Engineer: The target is the bacterial response regulator DivK: MRKILVIEDNESNMKLASFLLENAGYLVLKATDAELGIELAIKEQPDLILMDVQLPGVDGLQATRVLKENPLTKQIHIIAMTALVMAGDREKIMDAGCNG

The starting design is a 72-residue minibinder: SYKERLIMQLLQMMKTLAKQIAETERQIAETERESGGTARGKREIRRLEKRLQALIYAYQLPSTVVELLLAD

What is the site like?

Analyst: It is largely hydrophobic. A target helix supplies Leu16, Ala17, Leu20, Leu21 and Ala24, strands supply Leu48, Leu50, Ile79 and Met81, and Arg2, Glu8, Asn13 and Tyr26 add polar groups. Every structure and verdict here is computational, resting on a prediction model's interface score rather than an assay.

Engineer: The start is our first incumbent, the best design so far. What does Leu61→Ile do in the binder's second helix?

Analyst: It ties with the incumbent by the score. Neither isomer gives a reliable pose, so there are no contacts to compare.

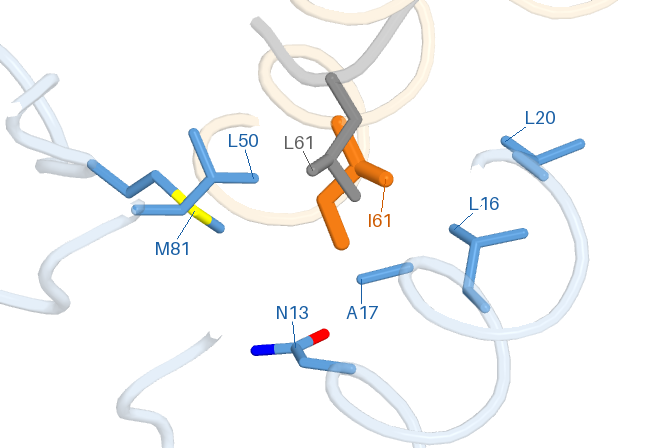
Leu61→Ile near target Leu16, Ala17 and Met81, with the old side chain gray, the new one orange and target residues blue. Throughout, dashed lines are the polar contacts of just the one model drawn; the discussion ignores those that don't recur across predictions.

Engineer: What about Leu10→Gly and Glu25→Leu in the first helix, with Gln53→Tyr and Ile56→Leu in the second?

Analyst: That design underperforms in silico, and its placement stays uncertain. Glycine tends to destabilize helices, but no single replacement can be blamed.

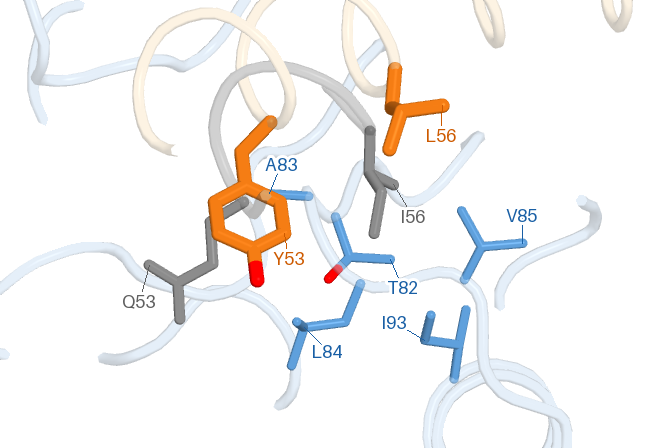
Gln53→Tyr and Ile56→Leu near target Ala83, Leu84 and Val85.

Engineer: And Tyr57→Glu, in the second helix?

Analyst: It is inferior by the score. An aromatic ring gives way to a negative charge, but with neither version placed confidently, contacts offer no explanation.

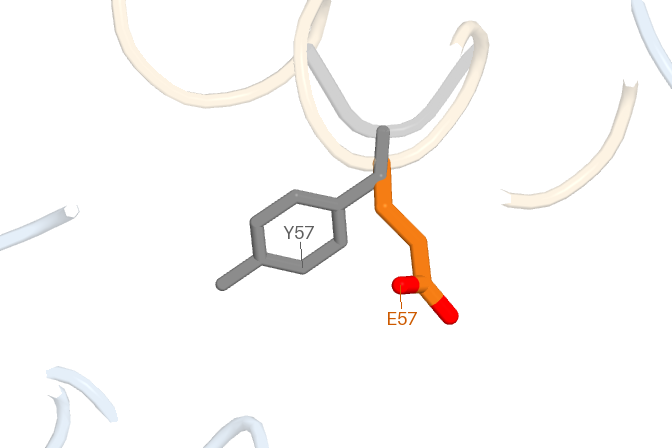
Tyr57→Glu, with the old binder overlaid on the new pose and no target residue close enough to show.

Engineer: One turn along, Gln60→Ile?

Analyst: It draws about level in silico. Trading the amide for a branched hydrocarbon leaves the pose unresolved, and the start remains the incumbent.

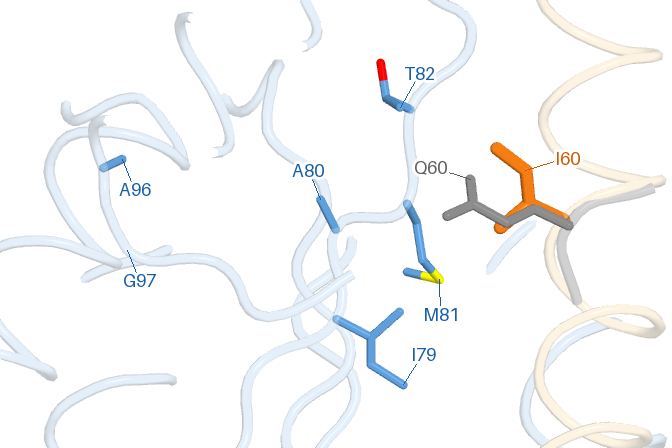
Gln60→Ile near target Ala80, Met81 and Thr82.

Engineer: Next door, Tyr59→His?

Analyst: This design outperforms the start in silico and becomes the incumbent. A confident pose emerges, with the second helix against the target. His59 itself makes no consistent contact, so the benefit may be indirect.

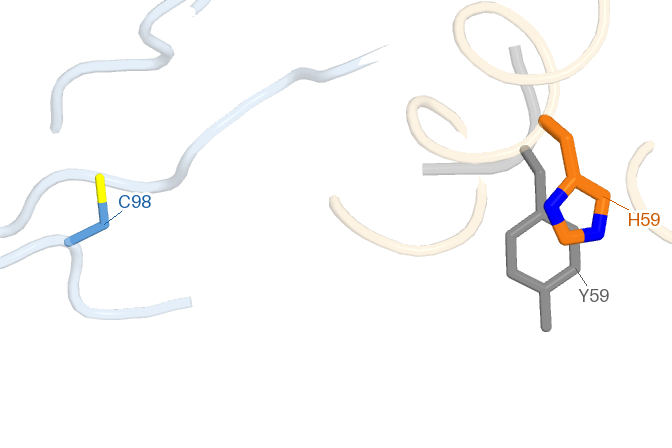
Tyr59→His near target Cys98.

Engineer: With His59 kept, how does Val65→Ala fare?

Analyst: It is far inferior by the score. Val65 rests against target Leu21, and with alanine the model no longer places the binder reliably. A lone methyl group probably covers too little of that leucine.

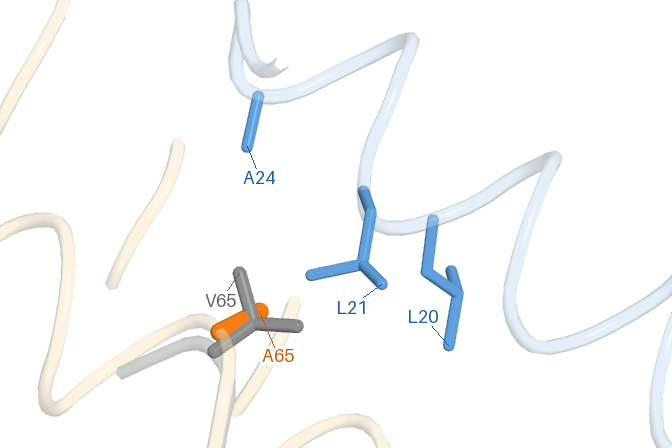
Val65→Ala overlaid on the earlier pose, near target Leu20, Leu21 and Ala24.

Engineer: Take Leu10→Tyr, Leu61→Phe, Leu68→Asn and Asp72→Glu together.

Analyst: They underperform badly in silico, leaving no dependable pose. In the incumbent, Leu61 packs against target Leu16, Ala17 and Met81, and Leu68 against target Tyr26 and Leu48. Leu10 and Asp72 only graze target Leu20 and Arg2, respectively. Two hydrophobic contact residues change at once, so the cause is ambiguous.

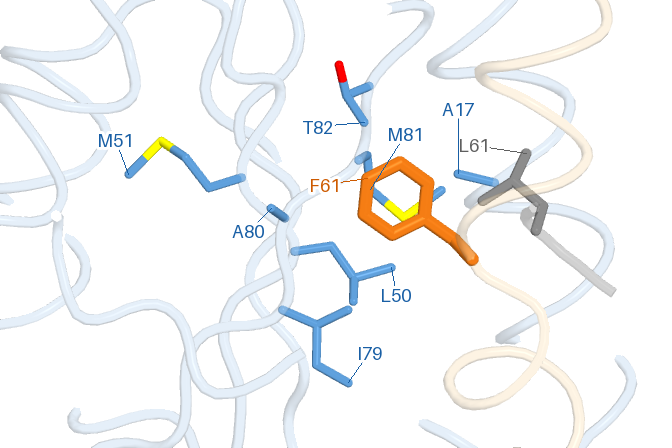
Leu61→Phe overlaid on the earlier pose, near target Ala17, Leu50 and Met81.

Engineer: What happens with Tyr57→Leu?

Analyst: By the score, it is much inferior. Tyr57 hydrogen-bonds to target Glu8 and lies against Glu8, Asn13 and Met81, whereas leucine yields no trustworthy pose. This partly polar patch seems to suit a ring with a hydroxyl, which neither leucine nor glutamate offers.

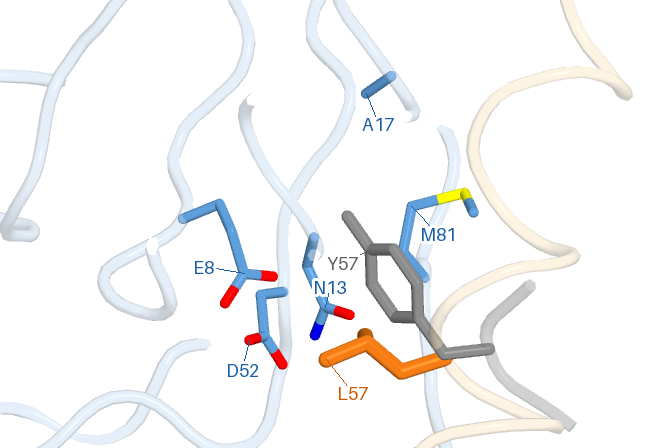
Tyr57→Leu overlaid on the earlier pose, near target Glu8, Asn13 and Met81.

Engineer: And Leu61→Phe by itself?

Analyst: It underperforms heavily in silico, so it suffices to unsettle the pose. The space leucine occupies between target Leu16, Ala17 and Met81 may be too tight for a rigid ring.

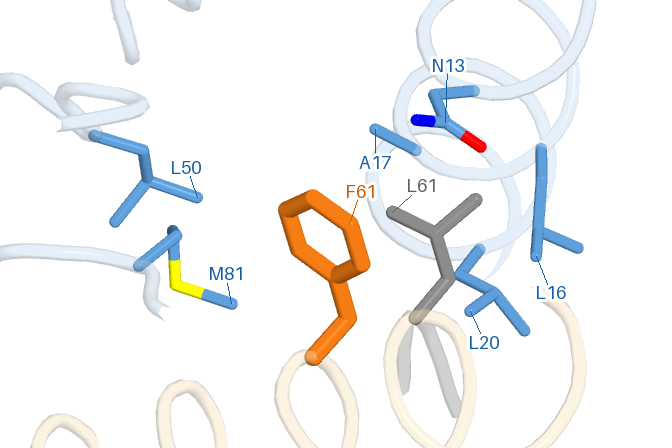
Leu61→Phe near target Leu16, Ala17 and Met81.

Engineer: Near the end of that helix, Leu68→Tyr?

Analyst: The design is far inferior by the score. Leucine nestles against target Tyr26 and Leu48, while tyrosine leaves the placement uncertain. Its longer, flatter, polar-tipped shape presumably fits this spot poorly.

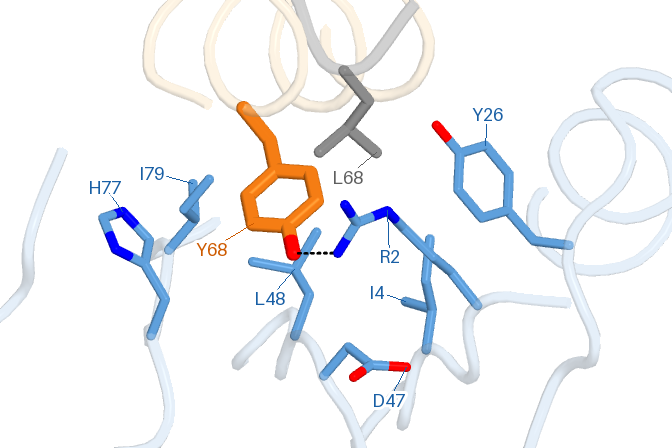
Leu68→Tyr near target Ile4, Tyr26 and Leu48.

Engineer: How about Val65→Asn?

Analyst: In silico it underperforms by a wide margin, with no settled pose. Asparagine is near valine's size but polar. Together with alanine, it suggests that target Leu21 needs a partner with enough nonpolar surface.

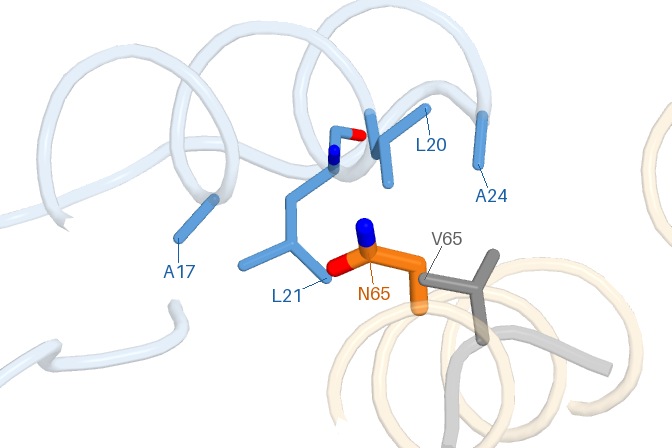
Val65→Asn overlaid on the earlier pose, near target Leu20 and Leu21.

Engineer: And Asp72→Ala, at the binder's C-terminus?

Analyst: It proves greatly inferior by the score, and confidence in the pose goes. Asp72 only brushes target Arg2, so contact alone hardly explains the drop. Losing a negative charge near that arginine may matter.

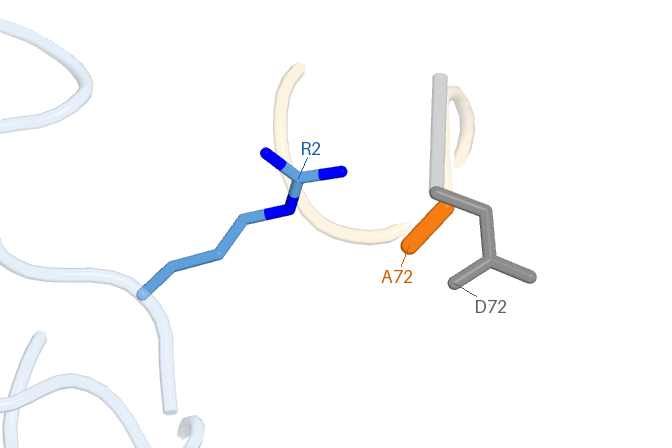
Asp72→Ala near target Arg2.

Engineer: What of Leu69→Ile, late in the second helix?

Analyst: It underperforms in silico. Both residues contact target Ala24. Elsewhere, binder Asp72 gains packing against target Arg2, while binder Ile56 loses target Val85. Branching nearer the backbone might shift the helix, though the contacts don't settle it.

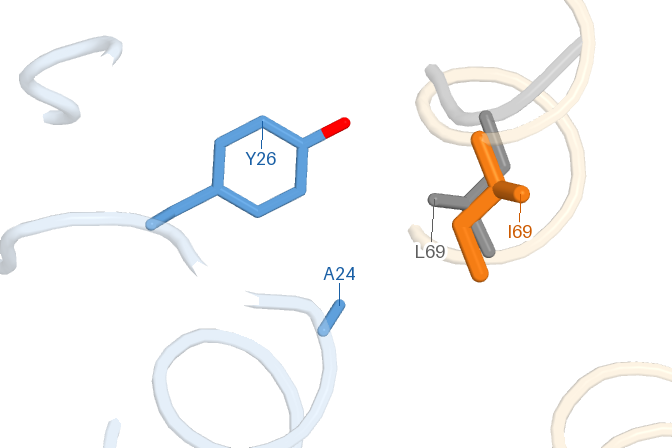
Leu69→Ile near target Ala24 and Tyr26.

Engineer: Now Leu10→Ile, Gln53→His, Gln60→Lys and Leu68→Gln?

Analyst: The set is markedly inferior by the score, with no reliable pose. In the incumbent, Gln53 touches target Ala83, and Gln60 lies on target Met81 while hydrogen-bonding to the backbone of Ala80 and Thr82. Losing that amide, or making position 68 polar, could be responsible, but neither is isolated.

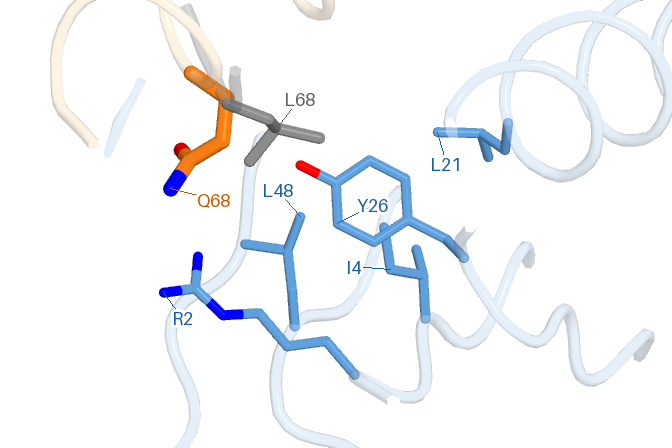
Leu68→Gln overlaid on the earlier pose, near target Tyr26 and Leu48.

Engineer: In the second helix again, Thr64→Val?

Analyst: It strongly outperforms the incumbent in silico and takes its place. Threonine touches target Ile79, while valine reaches Leu50 as well. Swapping a hydroxyl for a methyl keeps the shape and likely suits these nonpolar strand residues. Binder Leu61 also gains target Leu20, and binder Leu69 gains packing and a backbone hydrogen bond with target Tyr26. That comes despite binder Ile56 losing target Val85, and Gln60 its bond to target Ala80.

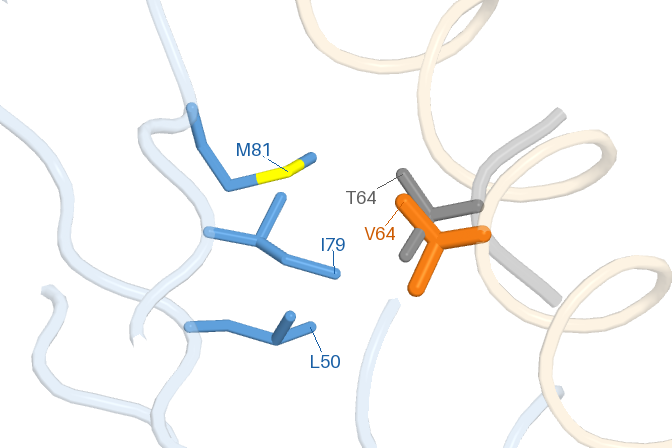
Thr64→Val near target Leu50, Ile79 and Met81.

Engineer: On top of His59 and Val64, what about Leu10→Ile, Tyr57→Ala, Gln60→Lys and Leu68→Val?

Analyst: That design underperforms severely in silico and cannot be placed confidently. It removes Tyr57's ring from target Glu8, Asn13 and Met81, and Gln60's amide from target Thr82. It also shortens Leu68, which in this incumbent reaches target Ile4 too. Any of these could contribute.

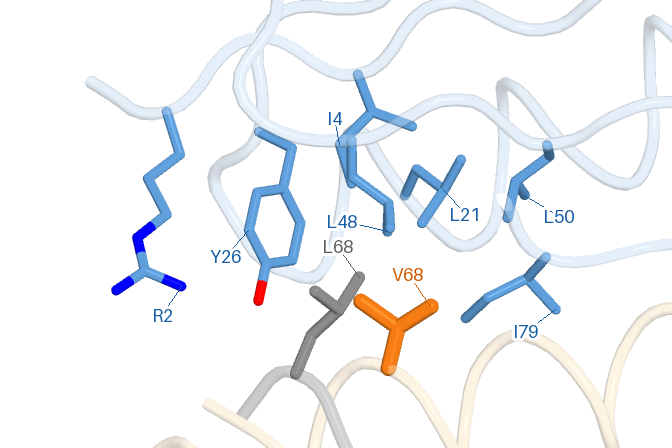
Leu68→Val near target Ile4, Tyr26 and Leu48.

Engineer: And Leu11→Arg, Gln53→Ser, Leu61→Ala and Glu67→Asp?

Analyst: This one is superior by the score, and all four carry into the new incumbent. Positions 11 and 67 have no lasting target contact before or after, and Ser53 merely skims target Ala83. Ala61 keeps only target Leu16, giving up Ala17, Leu20 and Met81, while binder Leu69 loses its hydrogen bond to target Tyr26. However, binder Pro62 and Val65 now meet target Leu20. A smaller residue at 61 may let the helix settle closer, though the credit belongs to the group.

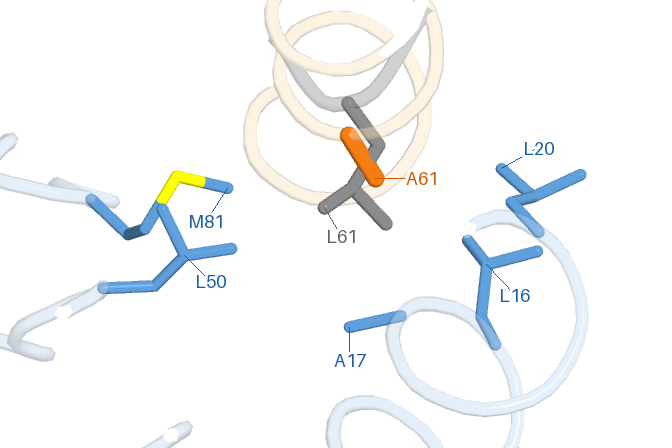
Leu61→Ala near target Leu16, Ala17 and Leu20.

Engineer: From there, Tyr57→Asn, Gln60→His, Ala61→Arg and Leu68→Met?

Analyst: By the score it is far inferior, and the pose becomes uncertain. Tyr57, which now also covers target Ala17, loses its ring, and the residues facing target Thr82 and Leu48 both change. Arginine also puts bulk and charge beside target Leu16. Their individual effects can't be separated.

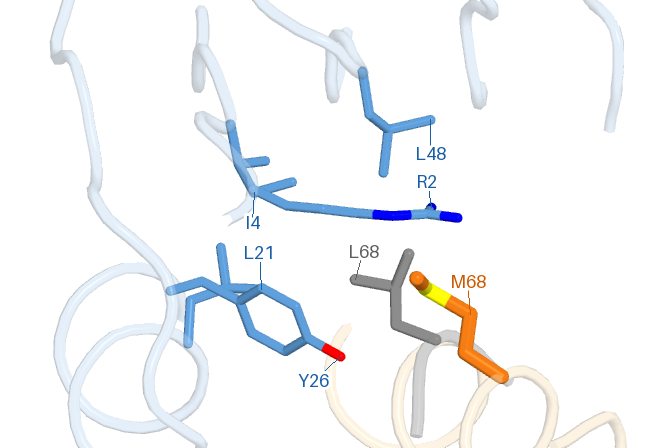
Leu68→Met overlaid on the earlier pose, near target Tyr26 and Leu48.

Engineer: Which design is best overall?

Analyst: The one carrying Tyr59→His, Thr64→Val, Leu11→Arg, Gln53→Ser, Leu61→Ala and Glu67→Asp: SYKERLIMQLRQMMKTLAKQIAETERQIAETERESGGTARGKREIRRLEKRLSALIYAHQAPSVVVDLLLAD

It far outperforms the start in silico, with a confident predicted interface.

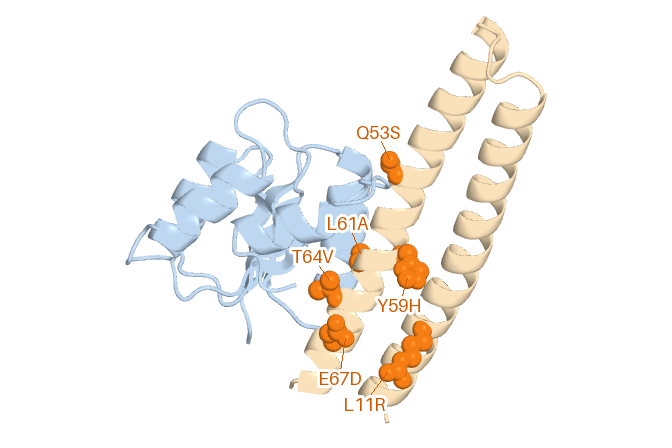
The final complex, with the target pale blue, the binder pale orange and side chains that differ from the start as orange spheres.

Engineer: So what does this target want from a binder?

Analyst: The predictions favor a helix with a closely fitted aliphatic face. Binder Val64 covers target Leu50 and Ile79, Val65 covers Leu20 and Leu21, Leu68 covers Tyr26 and Leu48, and Leu69 covers Ala24 and Tyr26. Binder Ala61 and Pro62 meet target Leu16 and Leu20, with Leu6 and Met13 of the binder's first helix adding support.

Polar groups flank that face. At one end, the predictions favor binder Tyr57 across target Glu8, Asn13, Ala17 and Met81, beside Gln60, whose bond to the target Thr82 backbone is never tested alone in a settled pose. At the other, they favor the acidic Asp72, which in the final model forms a salt bridge with target Arg2 and a hydrogen bond with Tyr26. Histidine is preferred to tyrosine at 59, without an evident contact.

They disfavor aromatic bulk at 61 or 68, a polar residue at 64 or 65, and isoleucine at 69, as well as shrinking Val65, removing Tyr57's ring or neutralizing Asp72.